# Reading the interface between a minibinder and an Arm DNA-binding domain protein

The starting design is a helical minibinder of 82 residues. It sits against an Arm DNA-binding domain-containing protein from Gammaproteobacteria, and the target sequence may represent just one domain of that protein.

Target: MVSNSSLYLVQMVSIGGIMASMTAKQVAALAKSGEPTRKSDGKGLYFVVPDSGAPYWALRYSGNCGKRKQMTLGQYPGMSLADARSEAEVFKRDLR

Starting design: SELMRRTRSVIKSSQRFLASLRNFLILDEDARRNGASPEELAKIKKMERELKNDLEDVLDDIGELFEAIEEMRRRNGGGLPQ

Predicted structure:
């Protein structure tokens, strides 16, 4: 019998999951569900529904010595998907 | 170089993912075979979430590498003669 963990891994590597960015509708659905999750929008941007507290946007980026770092951009819904994408690009440009 | 830095990031995140996967499978199999306390089950569930996050980091790092490759091709004028 295939474990639930094995099924999740297959689902995570599906072509849709690998290539997909999110829609505003998908983000709203994740926030409404309240289930703890961390979902990629691409280019280092993540939508996070934490175990407790408000959903928020995180950005994974490269630091000065090439190490991958993460920062919080802002909370949802005050920061929309479009806002988060824009802020992520501004931050990455300012790293230069 | 930028491509080498991105490649090293992919390697590092992949190694982290594989270590997380190995640890999760060991504990999950032991719990299925021998039973687990509520605390042990909660730990395994948390490890599963972390495993999914580690996989997404690999995919993100791969995406960054391919963006760098594509940017390099654009800067070389798309006209690298063969």
């Amino acid at each position: 019998m295939v474990s639930n963990s094995s099924l999740y891994l297959v689902q995570m590597v599906s072509i849709g999951g690998i290539m997909a960015s999110m829609t505003a509708k998908q983000v709203a659905a994740l926030a409404k569900s309240g289930e703890p999750t961390r979902k990629s929008d691409g280019k280092g941007l993540y939508f996070v529904v934490p175990d407790s507290g408000a959903p928020y946007w995180a950005l994974r980026y490269s630091g000065n010595c090439g190490k991958r770092k993460q920062m919080t951009l802002g909370q949802y819904p005050g920061m929309s998907l479009a806002d988060a994408r824009s802020e992520a690009e501004v931050f990455k440009r300012d790293l230069r | 170089s930028e491509l080498m830095r991105r490649t090293r990031s992919v390697i590092k995140s992949s190694q982290r993912f594989l270590a997380s996967l190995r640890n999760f499978l060991i504990l999950d199999e032991d719990a299925r075979r021998n039973g687990a306390s509520p605390e042990e089950l909660a730990k395994i569930k948390k490890m599963e979430r972390e495993l999914k996050n580690d996989l997404e980091d690999v995919l993100d790092d791969i995406g960054e590498l391919f963006e760098a490759i594509e940017e390099m091709r654009r800067r070389n004028g798309g006209g690298l003669p063969q």

The binder's second helix makes most of the contacts. Its Asp57, Asp60 and Asp61 form salt bridges with a basic patch on the target's strands, made of Arg38, Arg60 and Arg68. Its Leu51, Leu55 and Leu59 rest against the target's helical residues Leu9, Met12 and Ile18, respectively.

All complexes here are modelled, and the binding outcomes are predicted from them rather than measured. Residues belong to the binder unless identified as the target's.

## 1. Arg49→His and Asp57→Glu

If Arg49→His and Asp57→Glu are applied together, binding is predicted to go down. In the starting design's second helix, Arg49 pairs with target Asp51, and Asp57 with target Arg38 and Arg60. The mutant cannot be placed reliably on the target. Either edit could disturb these salt bridges, so neither can take the blame alone. The starting design stays.

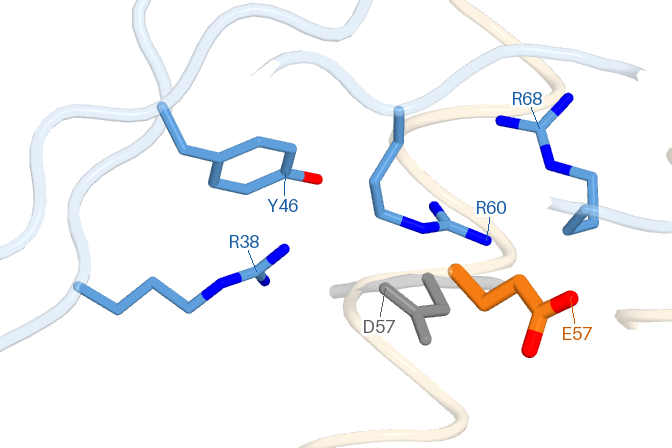
Asp57→Glu, with the old side chain gray, the new one orange, and target Arg38, Tyr46, Arg60 and Arg68 blue. These views use one predicted model apiece and draw its polar contacts as dashes; the text follows the consensus of the predictions, so the two can differ.

## 2. Arg6→Met

I'd call Arg6→Met neutral for predicted binding. Arg6, in the first helix, lies near the similarly charged target Arg68, whereas methionine makes no lasting contact. Removing a possible repulsion apparently buys little here, and the edit is not kept.

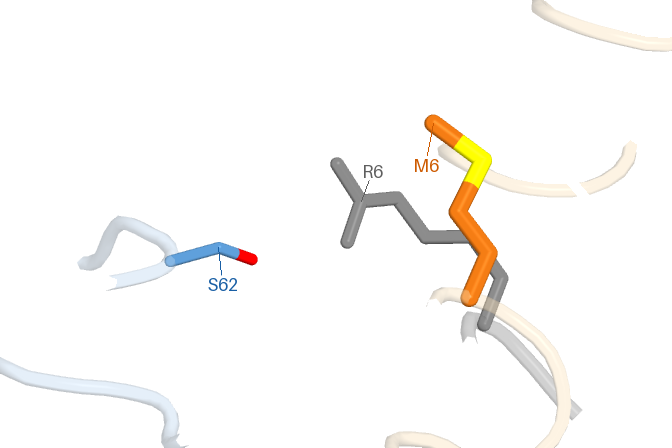
Arg6→Met, shown with target Ser62.

## 3. Arg49→Tyr

Where Arg49→Tyr is made, the binder's predicted affinity slips. Neutral tyrosine cannot reproduce arginine's salt bridge to target Asp51, and no dependable bound arrangement emerges. This suggests that the charge pair is useful, and Arg49 stays.

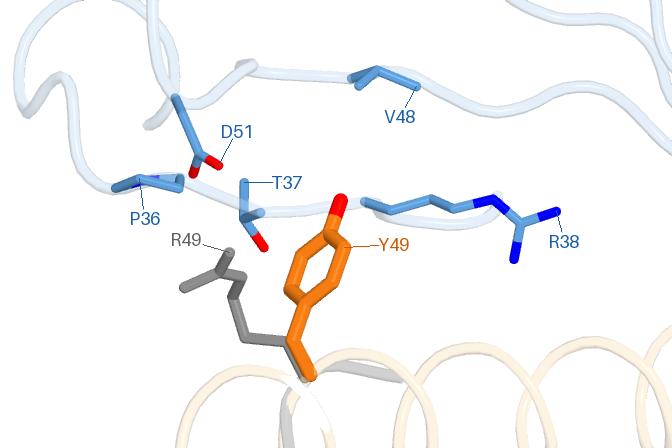
Arg49→Tyr laid onto the earlier design's pose, with target Pro36, Thr37, Arg38, Val48 and Asp51.

## 4. Leu51→Ala

If Leu51→Ala is applied, binding is expected to go up sharply. Leu51, in the second helix, rests against target Leu9, while alanine has no consistent target partner. The binder shifts, and Glu48 leaves target Tyr8. In exchange, Glu56 meets target Lys39, Asp57 hydrogen-bonds to target Tyr46, and Asp60 to target Ser40.

Plausibly, the bulky leucine holds the helix away from a better polar fit: a contact can cost more than it contributes. This mutant becomes the best design so far.

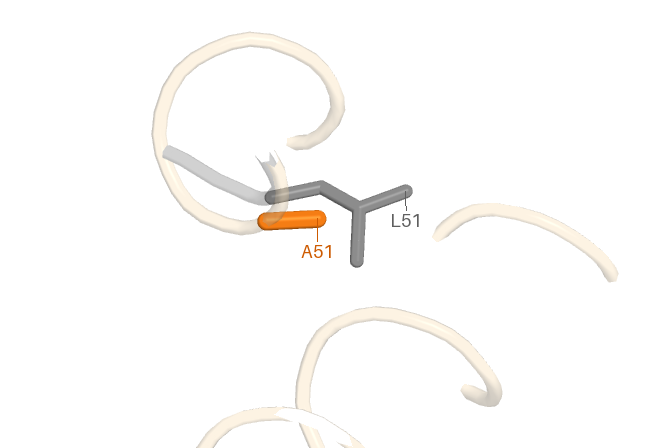
Leu51→Ala, with the old binder laid onto the new pose and no target residue near enough to draw.

## 5. Leu59→Lys

I'd call Leu59→Lys a predicted winner for binding the target. In the best design so far, Leu59 on the second helix no longer holds a target contact. Lysine only grazes target Ile18, and the binder shifts again. So faint a contact does not explain the gain. Lys59 is carried forward with Ala51.

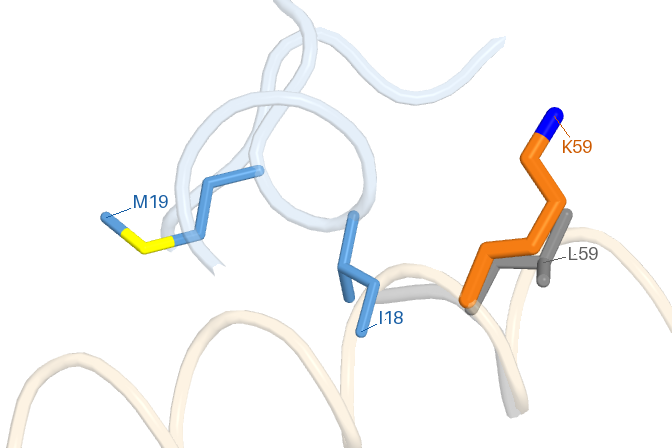
Leu59→Lys, shown with target Ile18 and Met19.

## 6. Glu56→Arg

Where Glu56→Arg is made, computed affinity falls steeply. Glu56, on the second helix, lies against target Lys39 and hydrogen-bonds to the backbone of target Ser40. Arginine would bring positive charge beside that lysine and remove a hydrogen-bond acceptor. This remains an inference, since the mutant's placement is uncertain. Glu56 stays.

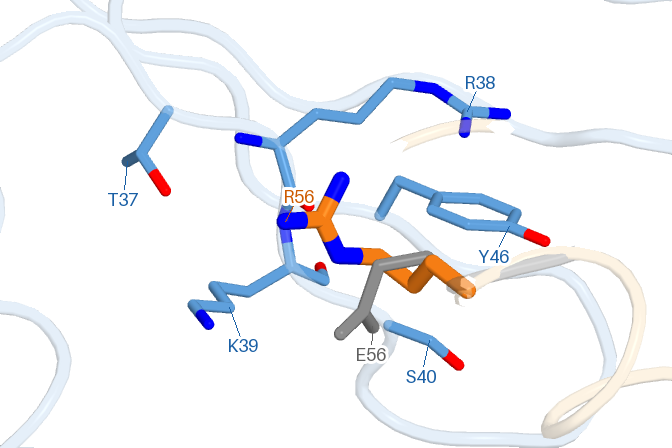
Arg in place of Glu56, laid onto the earlier design's pose, with target Thr37, Arg38, Lys39, Ser40 and Tyr46.

## 7. Glu56→Leu

If Glu56→Leu is applied, predicted binding goes far down. Leucine could offer nonpolar surface to target Lys39, but its side chain cannot hydrogen-bond to target Ser40, and no convincing complex results. Charge repulsion alone therefore seems insufficient to explain this position's sensitivity. The edit is dropped.

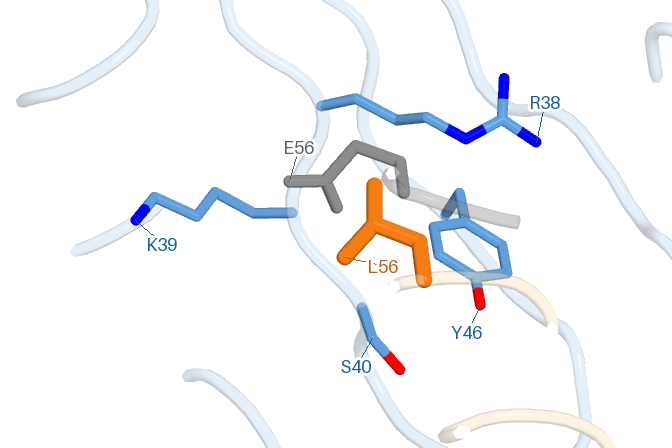
Glu56→Leu, shown with target Arg38, Lys39, Ser40 and Tyr46.

## 8. Phe66→Leu

I'd call Phe66→Leu neutral for modelled binding. Late in the second helix, phenylalanine and leucine both lean on target Met19. The aromatic ring appears unnecessary for this hydrophobic contact. The best design so far is unchanged.

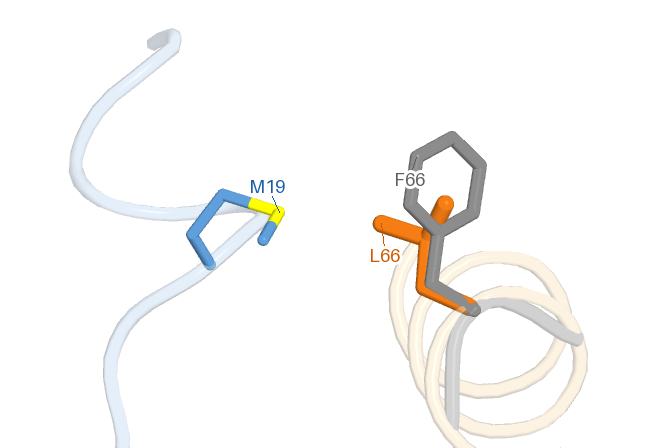
Phe66→Leu beside target Met19, with the old binder laid onto the new pose.

## 9. Asn53→Tyr

Where Asn53→Tyr is made, predicted affinity is roughly preserved. Asn53, in the second helix, lies against target Arg38 and makes a backbone hydrogen bond to it. With tyrosine the binder shifts, and the new residue touches target Thr37 and Arg38 while hydrogen-bonding to the former's backbone. It looks like an even trade, and Asn53 is retained.

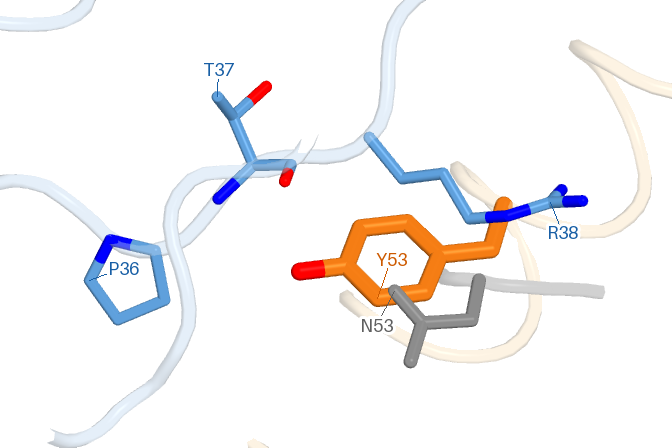
Asn53→Tyr, shown with target Pro36, Thr37 and Arg38.

## 10. Asp57→Glu

If Asp57→Glu is applied alone, binding is predicted to go down sharply. Both acids form salt bridges with target Arg38 and Arg60, but glutamate loses the hydrogen bond to target Tyr46. The binder moves, also breaking the bonds from Asn53 to target Arg38 and from Asp60 to target Ser40.

Arg16 escapes the nearby positive charge of target Arg60, evidently without making up the loss. One extra methylene seems enough to misalign a network even when charge is conserved. Asp57 stays.

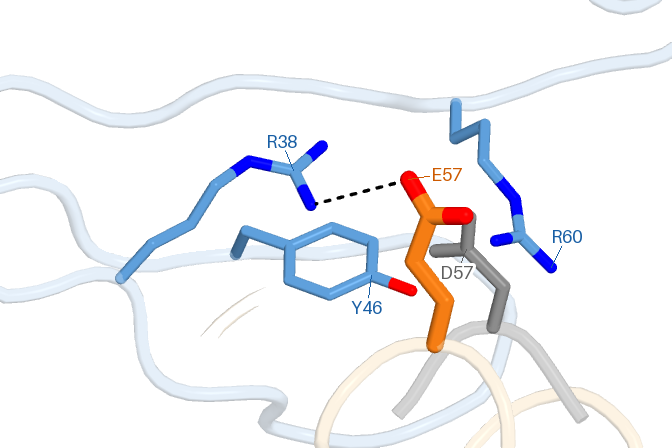
Asp57→Glu, shown with target Arg38, Tyr46 and Arg60.

## 11. Glu64→Asp

I'd call Glu64→Asp neutral for expected binding. From the second helix, Glu64 reaches a target loop, touching its Lys43 and hydrogen-bonding to the backbone of its Lys43 and Gly44. The shorter aspartate instead forms a salt bridge with target Arg68, which may compensate for leaving the loop. The edit is not kept.

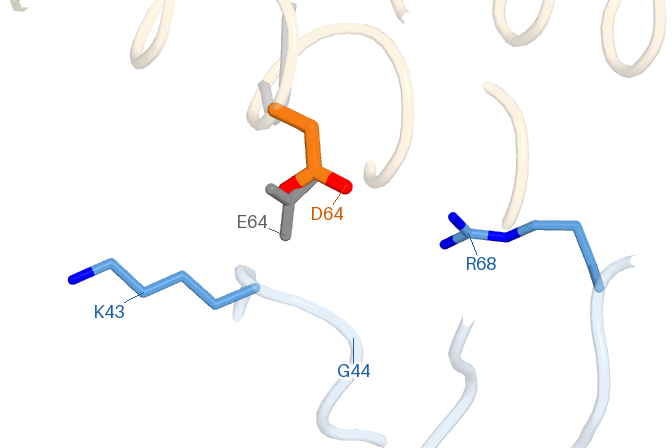
Glu64→Asp, shown with target Lys43, Gly44 and Arg68.

## 12. Glu56→Gly

Where Glu56→Gly is made, modelled affinity plunges. Glycine has no side chain to engage target Lys39 or Ser40, and the mutant finds no well-defined position on the target. Glycine may also loosen the helix, although the missing carboxylate is the explanation it shares with arginine and leucine. Glu56 stays.

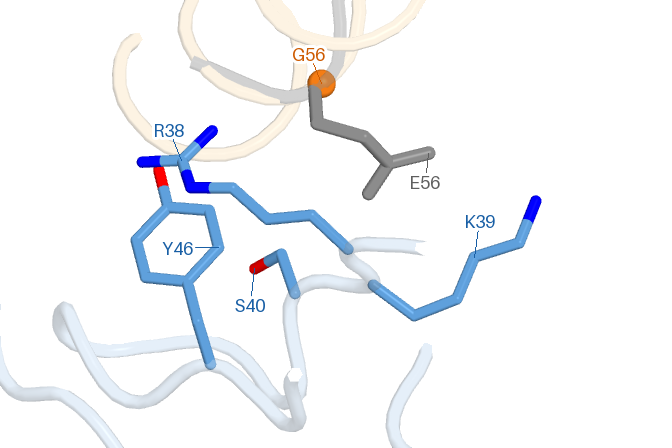
Glu56→Gly laid onto the earlier design's pose, with target Arg38, Lys39, Ser40 and Tyr46.

## 13. Glu56→Asp

If Glu56→Asp is applied, binding is expected to go down a long way. Aspartate makes a backbone hydrogen bond to target Tyr46 but gives up target Lys39 and Ser40. Asp60 also loses its hydrogen bonds to target Ser40 and the backbone of target Lys43. Negative charge alone is apparently not enough without glutamate's reach, and the edit is dropped.

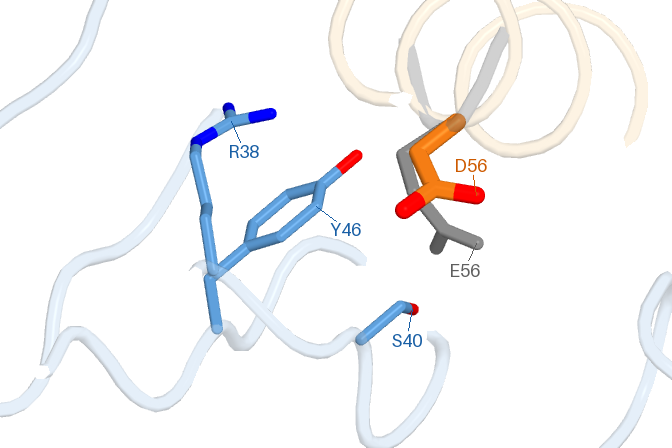
Glu56→Asp near target Arg38, Ser40 and Tyr46, with the old binder laid onto the new pose.

## 14. Asn53→Glu and Asp57→Glu

I'd call Asn53→Glu with Asp57→Glu a heavy loser for predicted binding. Glu53 still touches target Arg38 but lacks the backbone hydrogen bond. Glu57 adds a salt bridge to target Arg68 while losing target Tyr46. Hydrogen bonds from Asp60 to target Ser40 and from Glu64 to the backbone of target Gly44 also disappear.

Asp57→Glu is very costly alone and could account for this result, leaving the effect of Glu53 unresolved. Neither edit is kept.

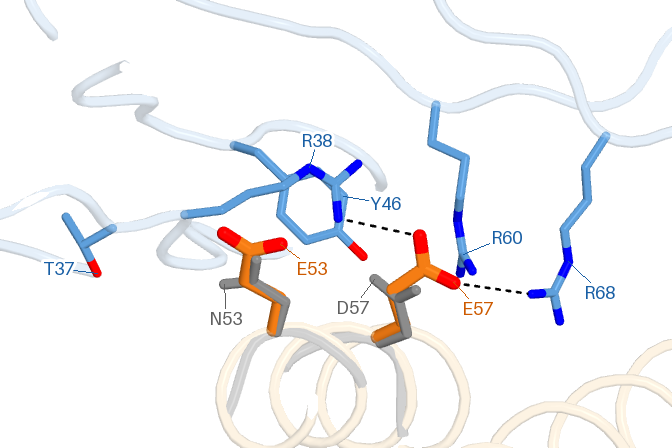
Asn53→Glu and Asp57→Glu near target Thr37, Arg38, Tyr46, Arg60 and Arg68, with the old binder laid onto the new pose.

## 15. Glu64→Gln and Phe66→Ala

Where Glu64→Gln and Phe66→Ala are made, predicted affinity climbs. Gln64 stays against target Lys43 without glutamate's hydrogen bonds to the loop backbone, and Ala66 still touches target Met19. Elsewhere, Arg6 no longer sits near target Arg68.

Less bulk might let the helix settle more comfortably, but the contacts give no clear explanation, and neither edit is tested alone. Both are carried forward.

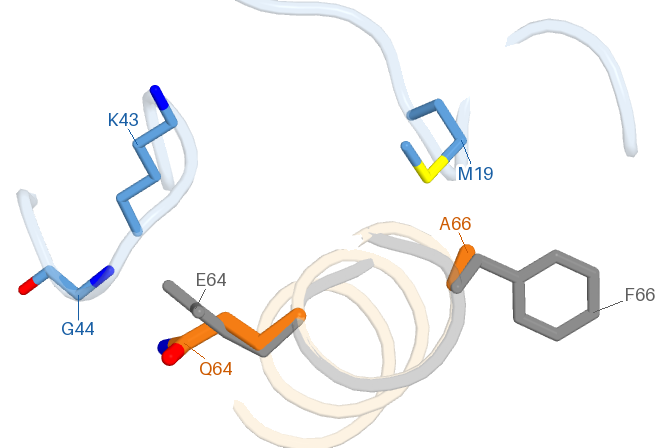
Glu64→Gln and Phe66→Ala near target Met19, Lys43 and Gly44, with the old binder laid onto the new pose.

## 16. Asp60→Leu

If Asp60→Leu is applied, computed binding goes down steeply. Asp60, on the second helix, nestles against target Ser40, Gly42 and Tyr46. It hydrogen-bonds to target Ser40 and the backbone of target Lys43 and Gly44, and forms a salt bridge with target Arg60. Leucine's side chain can supply none of these polar interactions, which probably explains why no reliable complex emerges. Asp60 stays.

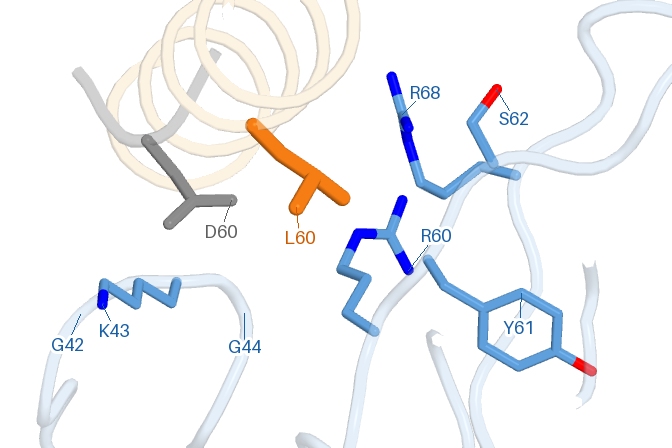
Asp60→Leu, shown with target residues including Gly42, Lys43, Gly44, Arg60 and Arg68.

## The best design and what the target wants

The best design overall carries Leu51→Ala, Leu59→Lys, Glu64→Gln and Phe66→Ala. It is predicted to bind far better than the start, and its interface is modelled with confidence.

Final design: SELMRRTRSVIKSSQRFLASLRNFLILDEDARRNGASPEELAKIKKMEREAKNDLEDVKDDIGQLAEAIEEMRRRNGGGLPQ

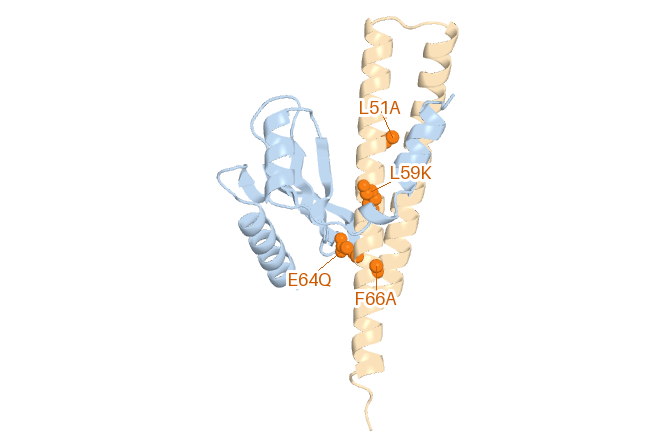
The whole final complex, with the target pale blue, the binder pale orange and the side chains that differ from the start as orange spheres.

The predictions favor an acidic helix face fitted closely to the target's basic strands and adjoining loop. Position 56 wants glutamate, which reaches target Ser40 and, in the final design, forms a salt bridge with target Lys39. Position 57 wants the shorter aspartate, linking target Arg38, Tyr46 and Arg60. Asp60 ties the strands to the loop, and Arg49 supplies a positive partner for target Asp51. Asp61 pairs with target Arg60 and Arg68, while Phe17, Phe24, Leu55 and Ile62 cover the target's helical surface, though these positions are untested.

Around that core, the predictions favor a small alanine at 51, lysine at 59, and glutamine at 64 together with alanine at 66. They tolerate methionine at 6 and tyrosine at 53. They argue against leucine's bulk at 51, giving up the positive charge at 49, and removing the carboxylate at 56 or 60. They also warn against treating aspartate and glutamate as interchangeable at 56 and 57, where length appears to matter alongside charge.